# Fitting a helical minibinder to a minor capsid protein

How can a binder cover nonpolar side chains that lie among charged ones? Burying hydrocarbon is generally favorable, but stripping water from a charge is costly unless a partner replaces it. This site on the minor capsid protein from Eubacteriales poses that problem across strands, loops and a short stretch of helix.

Target sequence, possibly a single domain: MKPIPKELLLHTATLQTVTQDAWQSDTITNTVTLTKIRVEPSAKLVSDKQGRQITLSAALLYDCRSSRPKGVQFSQGQRILFDGKQYTIELIEPMYDGRRLHHYELGLTTWQE

Starting minibinder, 82 residues: SPSRSSRREERRVFLRLARKILANMDPDDIFINFVILKIILRSLGMFRHLEAADRVERSGNPARQMAFLRRMFRIVRRRLAQ

Predicted complex (target, then binder):
């Protein structure tokens, strides 16, 4: 199983886990620095949980072999901070090479309050 | 946020890397070649081609996938040579 070429995995981003309290205020409960990843522009259309069509503004590639930290868990609604921009994880696509998980492609939208 | 000069240098570095990767790739390795292709297509802003690549990858048809990859890498190599 060949990893994503390491020369393409030179980005760093911050992953934040966010919860909303009973007053609908956002609280950051965990912060992780992702290294050896790639963040790219995107224009892919997807449907959200309410059936609304949205355009993904970026994709984040996390290579299970090369990217760090190991064992990271992705959830819809987490935030990604990259290059001075804030994003929300809208879609999590595990990509398999045969039966083996190879990488994640995260579909990101611009974060909105 | 990066300066205009920094963005030009990052693009220049990416294009150089993409050419090297394409020169050394195994043309028969369908899975990783779709990953490489999609990275390049996003970086070049070729989003309609990206949509087509997603469809052909999901088809699960190796002959269709190989034919598509061959055609797309010809287009991408030409684009990168400009």
């Amino acid at each position: 199983m060949k990893p994503i070429p390491k020369e393409l995995l030179l980005h760093t981003a911050t992953l934040q886990t966010v919860t909303q309290d009973a007053w609908q205020s956002d609280t950051i409960t965990n912060t992780v620095t992702l290294t050896k990843i790639r963040v790219e522009p995107s224009a892919k259309l997807v449907s959200d949980k309410q059936g609304r069509q949205i355009t993904l503004s970026a994709a984040l590639l996390y290579d299970c072999r090369s990217s760090r930290p190991k064992g990271v868990q992705f959830s819809q609604g987490q935030r990604i901070l990259f290059d001075g921009k804030q994003y929300t994880i809208e879609l999590i696509e595990p990509m398999y090479d045969g039966r083996r998980l190879h990488h994640y492609e995260l579909g990101l939208t611009t974060w909105q309050e | 946020s990066p300066s205009r000069s920094s963005r030009r240098e990052e693009r220049r570095v990416f294009l150089r890397l993409a050419r090297k990767i394409l020169a050394n790739m195994d043309p028969d390795d369908i899975f990783i070649n779709f990953v490489i292709l999609k990275i390049i297509l996003r970086s070049l802003g070729m989003f309609r081609h990206l949509e087509a690549a997603d469809r052909v990858e999901r088809s699960g048809n190796p002959a269709r996938q190989m034919a598509f990859l061959r055609r797309m890498f010809r287009i991408v190599r030409r684009r990168l040579a400009q």

The structures and outcomes here are all computational predictions, and no effect on binding has been measured by experiment. Each design is compared with its parent, the best design so far. Edits always refer to the binder.

## Helices 1 and 2 and the target's N-terminal segment

What follows from F14D, in helix 1, where phenylalanine rests against target L8 and R38?

The design scores below the parent. Aspartate makes no lasting contact, probably because it is too short and polar to replace the ring.

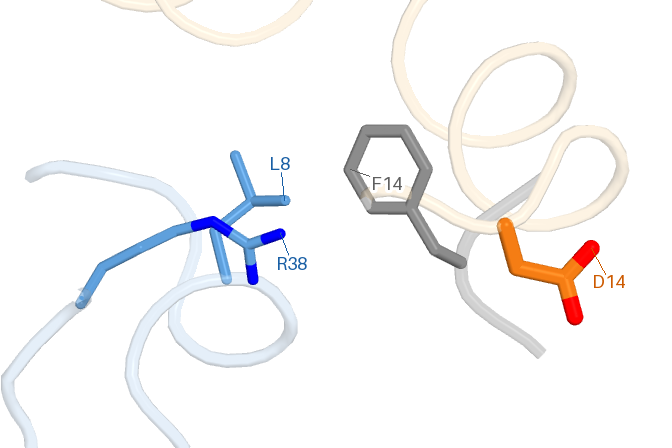
F14D beside target L8 and R38, with the old side chain gray, the new one orange and target residues blue. Only one of the repeated predictions is pictured each time, with dashes for its possible hydrogen bonds; the discussion ignores those that don't recur across predictions.

How does F14A+I21L fare, removing the same ring and reshaping an isoleucine that touches target P5 and L8?

It scores below the parent. A14 only grazes target L8 and R38, and L21 hardly reaches target P5. Looser packing may outweigh the contacts gained elsewhere, though neither edit is tested alone.

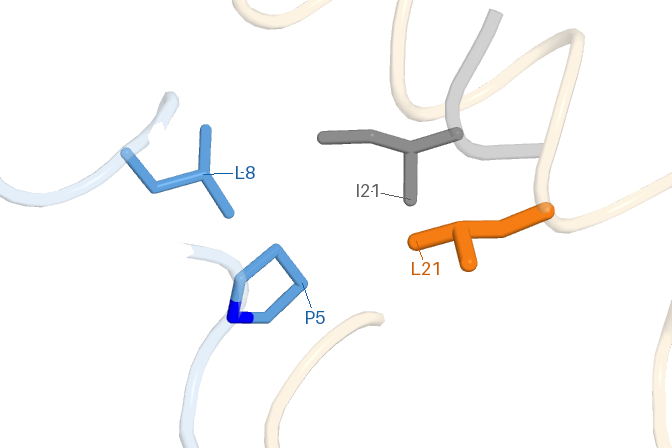
I21L with target P5 and L8.

What about K20R+I32N, where K20 has no stable target partner and I32, in helix 2, brushes target K2, P3, I4 and H102?

This pair scores above the parent, and both edits carry forward. R20 still has no partner, N32 just skims target K2, and binder F31 and V35 lose their packing against target H103. These contacts do not explain the gain.

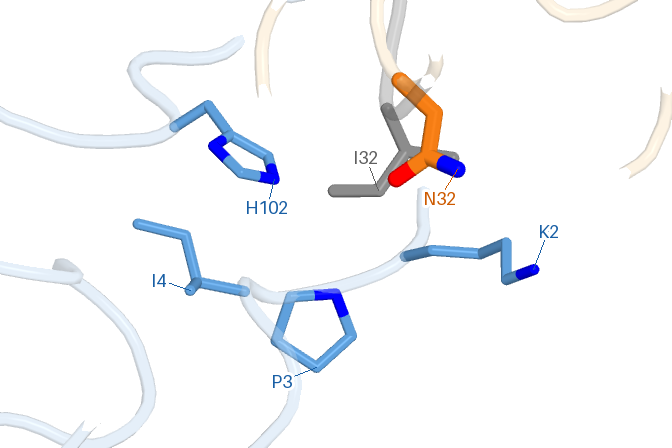
I32N near target K2, P3, I4 and H102.

What happens when R20E+V35A reverses that unpaired charge and trims a helix 2 valine lying against target I4?

The design scores far below the parent. Its placement on the target is too uncertain to read contacts from. Lost nonpolar bulk at position 35 is a plausible cause, but the charge reversal could contribute.

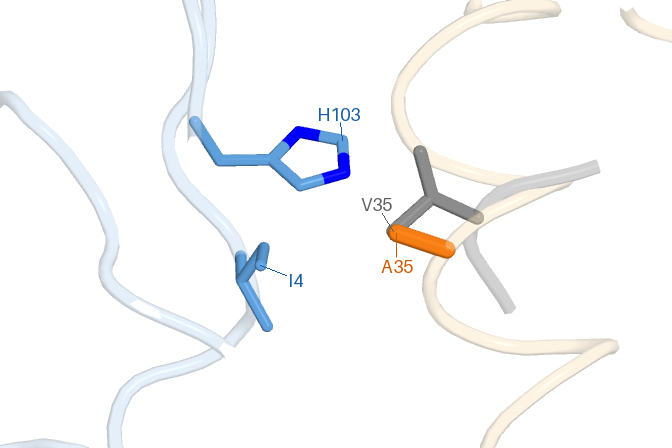
V35A with target I4 and H103.

## Helix 3 and the binder's N-terminus

In helix 3, F47 covers target P41, S42 and A43, while D54 forms a salt bridge with target K44 and sits near target E105. What does F47W+D54A do?

It scores far below the parent. Tryptophan covers the same residues, whereas alanine makes no lasting contact. The missing salt bridge may be responsible, although the larger ring could also fit less well.

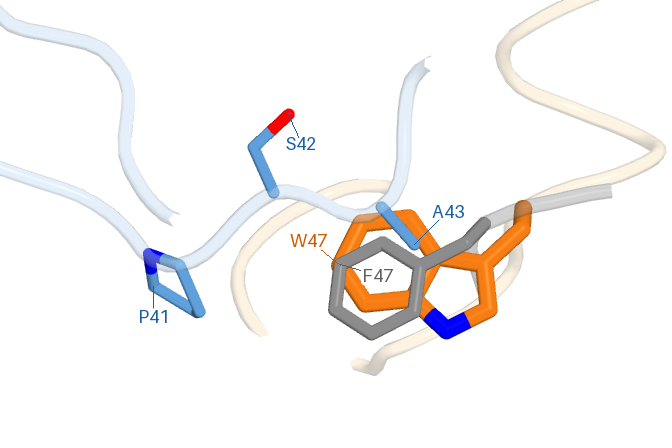
F47W against target P41, S42 and A43.

Does P2Q matter, at a loop proline in glancing contact with target D83?

The design scores about level with the parent, which is retained. Glutamine finds no regular partner, suggesting that this position contributes little.

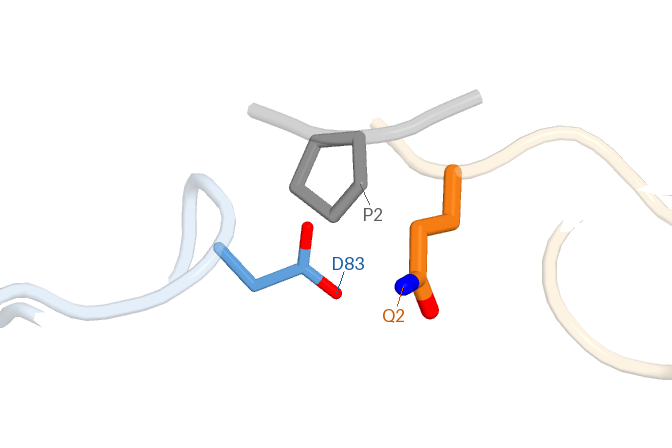
P2Q with target D83.

## Helix 2 and its neighbors along the target's strands

Binder I39 sits among target L8, R38, E40 and L61. How does the site respond to I39Y?

The result scores far below the parent. Tyrosine keeps target L8 and R38 but loses E40 and L61, the binder shifts, and its F14 comes away from the target. The spot probably suits a compact, branched side chain better than a long aromatic one.

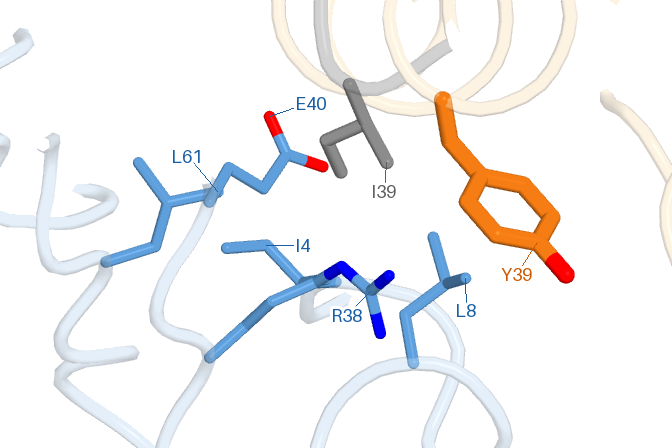
I39Y among target I4, L8, R38, E40 and L61.

What comes of F31V+R58K, given that F31 touches target Y96, D97 and H102, and R58, in helix 3, pairs with target E93 close to target K44?

Scoring above the parent, this design replaces it. V31 retains target D97 and H102, and K58 keeps the salt bridge. Binder N32 gains hydrogen bonds to the backbone of target K2 and P3, although some contacts elsewhere lapse. A smaller residue 31 may let helix 2 settle differently, but the edits are not separated.

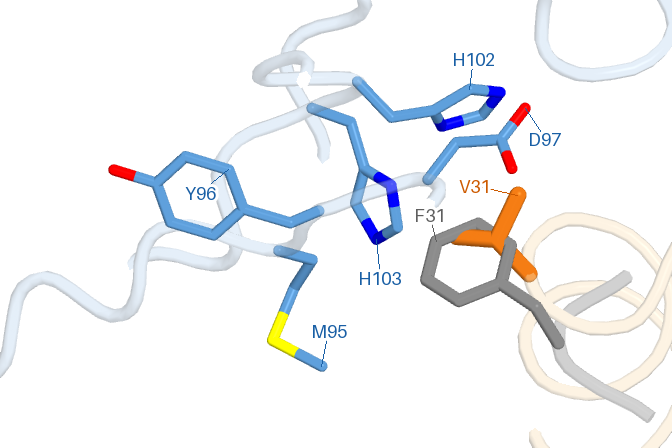
F31V beside target M95, Y96, D97, H102 and H103.

V35 now lies against target I4 and H103. What is the effect of V35S?

It scores far below the parent. Serine still touches target I4 and forms a hydrogen bond to target H103, while binder N32 loses its bond to target K2. The new polar contact apparently cannot replace valine's nonpolar bulk, a reading that also fits the design containing V35A.

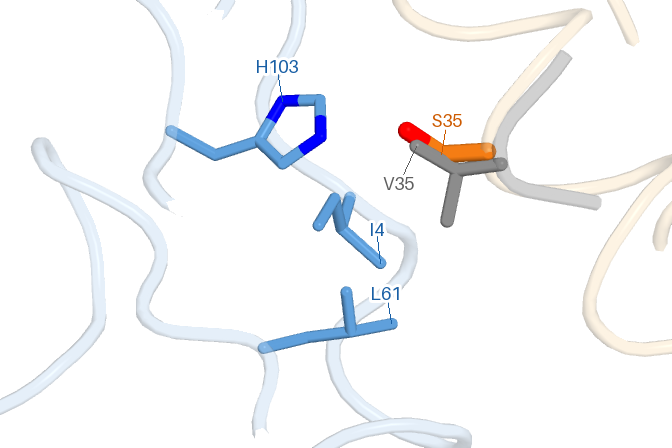
V35S with target I4, L61 and H103.

Where does I36V+I39K land, changing one isoleucine on target P5 and another among target L8, R38, E40 and L61?

It scores far below the parent, and no reliable bound arrangement emerges. Lysine might seem a match for target E40, but it would put a charge beside leucines and the positive target R38. That cost is a likely cause, with the share of I36V unknown.

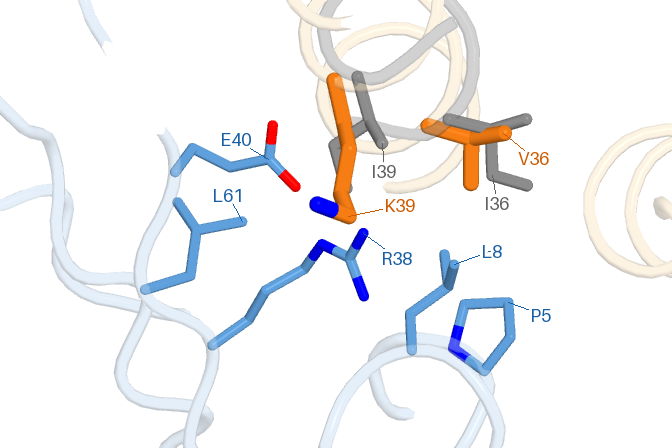
I36V+I39K laid onto the parent's pose, with target P5, L8, R38, E40 and L61.

I21 touches target P5 and L8, and N32 hydrogen-bonds to target H102 and the backbone of target K2, P3 and I4. How does I21M+N32M compare?

The pair scores below the parent. M21 keeps only target L8, M32 trades hydrogen bonds for packing against target I4 and P5, and binder I36 loses target P5. Either edit could be at fault.

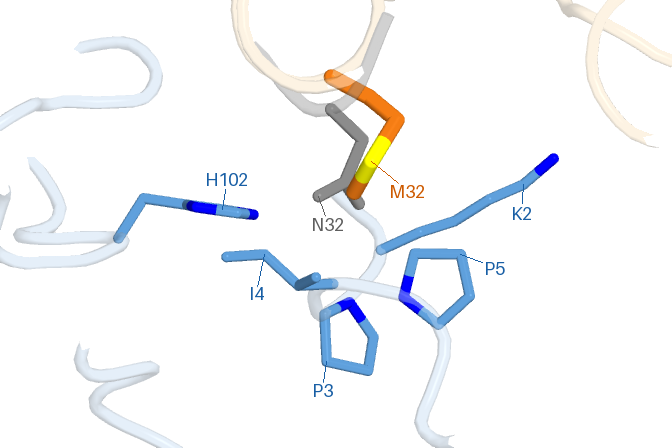
N32M with target K2, P3, I4, P5 and H102.

What does K58E do to a position that pairs with target E93 but lies near the positive target K44?

The design scores about even with the parent, so lysine stays. Glutamate loses the salt bridge and exchanges one like-charged neighbor, target K44, for another, target E93. The effects may offset each other, or simply be weak in water.

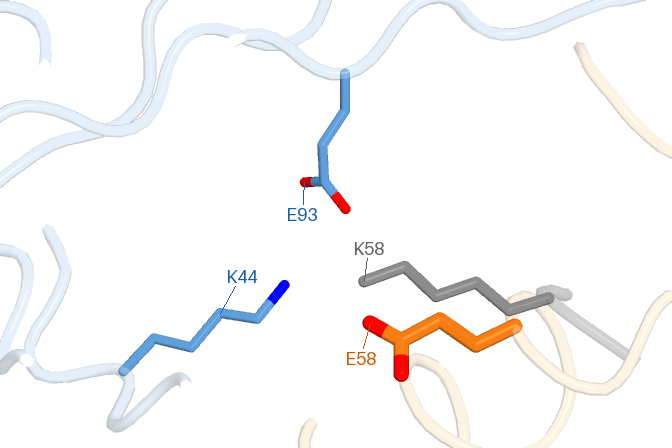
K58E with target K44 and E93.

How does L17M+N32F fare, replacing a helix 1 leucine on target E7 and the asparagine bonded to the target's backbone and H102?

It scores much the same as the parent and is set aside. M17 reaches target E7 and L8, while F32 lies against target K2, P3 and P5. Added packing may compensate for the lost hydrogen bonds.

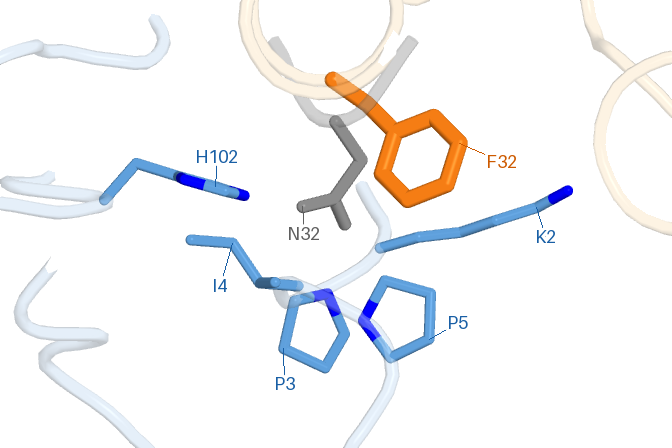
N32F beside target K2, P3, I4, P5 and H102.

And L17M+N32Y, which replaces the same residues but gives the ring a hydroxyl?

Again the design scores about level, and the parent stands. M17 contacts the same residues as before, and Y32 the same ones as F32, so the hydroxyl appears to add little. Asparagine's hydrogen bonds seem to be one workable option among several.

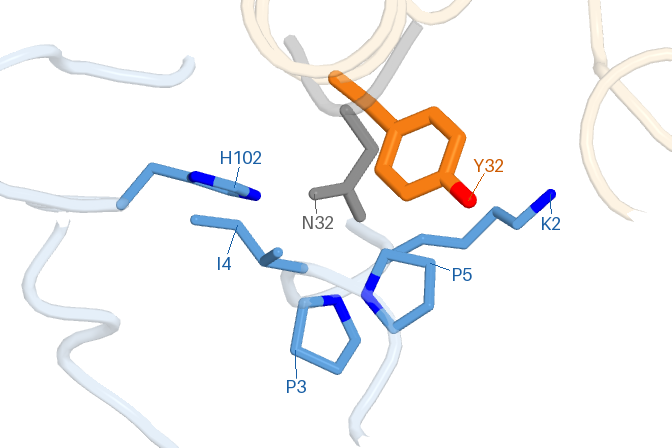
N32Y beside target K2, P3, I4, P5 and H102.

Binder V31 meets target D97 and H102, and binder K38 forms a salt bridge with target E105. What results from V31L+K38N?

This design scores below the parent. Leucine adds target M95 and H103, but binder V35 loses that histidine and N38 has no partner. The broken salt bridge, crowding by leucine, or both could account for the drop.

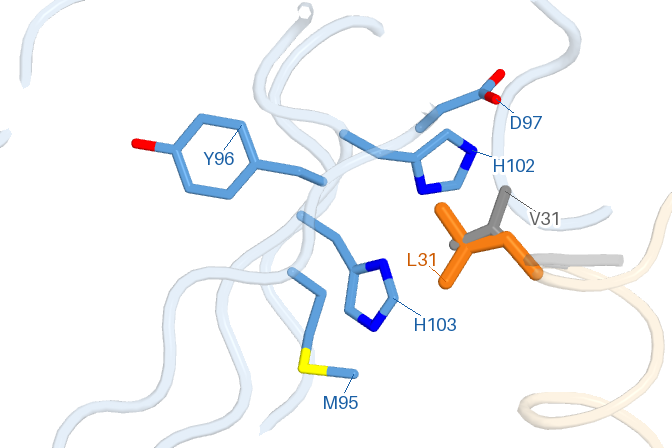
V31L near target M95, Y96, D97, H102 and H103.

## Helix 1 and the charged rim

What happens with V13I, at a helix 1 valine that has no consistent target contact?

It scores above the parent and carries forward. Isoleucine reaches target E7. Nearby, binder E10 pairs with target R38, binder R16 pairs with target E7, and binder F14 regains target L8, while binder L17 and I21 give up some packing. The extra carbon may help seat this end of the helix against the target.

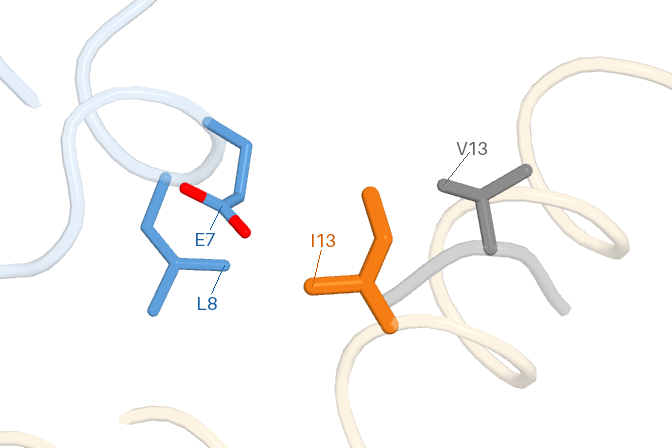
V13I with target E7 and L8, the old binder laid onto the new pose.

E10D keeps the charge but shortens the side chain paired with target R38. How does it compare?

The design scores below the parent. The salt bridge disappears, as do the recently gained contacts of binder I13, F14 and R16. Glutamate's reach probably helps hold that arrangement together.

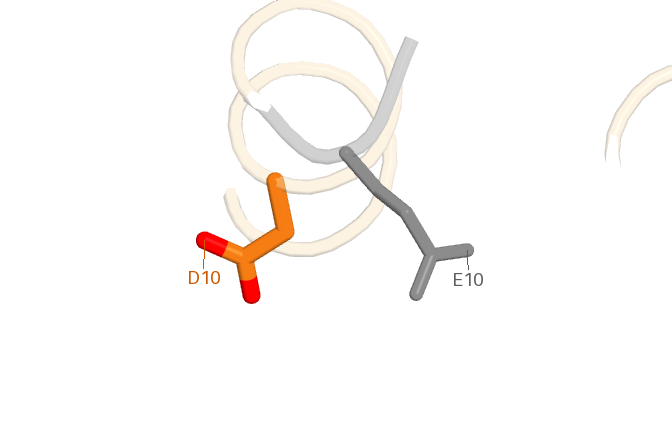
E10D, with the old binder laid onto the new pose.

What does P2Q+R20E change, when neither old residue is in regular contact with the target?

It scores on a par with the parent and is not kept. Neither new side chain finds a partner, though binder S1 gains a backbone hydrogen bond to target D83. Tolerance of R20E here points to V35A as the likelier cause of the earlier large drop, although the parents differ.

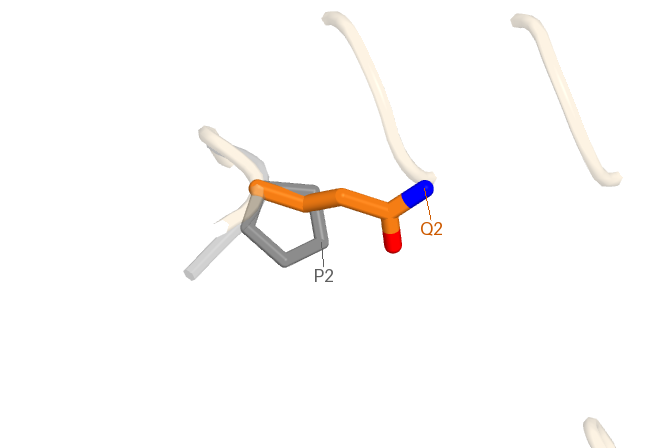
P2Q, with no target residue near enough to draw.

## The whole interface

The best design is V13I+K20R+F31V+I32N+R58K. It scores far above the starting design, and its interface is predicted with confidence.

Final sequence: SPSRSSRREERRIFLRLARRILANMDPDDIVNNFVILKIILRSLGMFRHLEAADRVEKSGNPARQMAFLRRMFRIVRRRLAQ

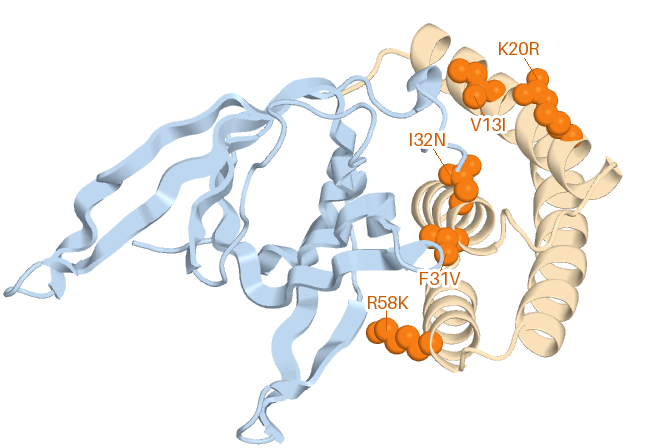
The final complex, with the target pale blue, the binder pale orange and side chains that differ from the start as orange spheres.

The predictions favor a compact nonpolar core on helix 2, with V35 against target I4, L61 and H103, and I39 among target L8, R38, E40 and L61. Helix 1 supports it with an aromatic F14 on target L8 and a branched I13 on target E7. Paired edits suggest keeping I21 and a small nonpolar residue at 31. Position 32 accommodates hydrogen-bonding asparagine or, alongside L17M, an aromatic ring.

Around this core, the models favor complementary charges with enough reach, most clearly binder E10 for target R38. Binder R16 also pairs with target E7, binder K38 and R42 with target E105, and binder D54 with target K44, though none of these is tested alone. Binder positions 2, 20 and 58 appear tolerant. The predictions argue against shrinking position 35 or making it polar, placing a large ring or a positive charge at 39, removing the ring at 14, and shortening the acid at 10.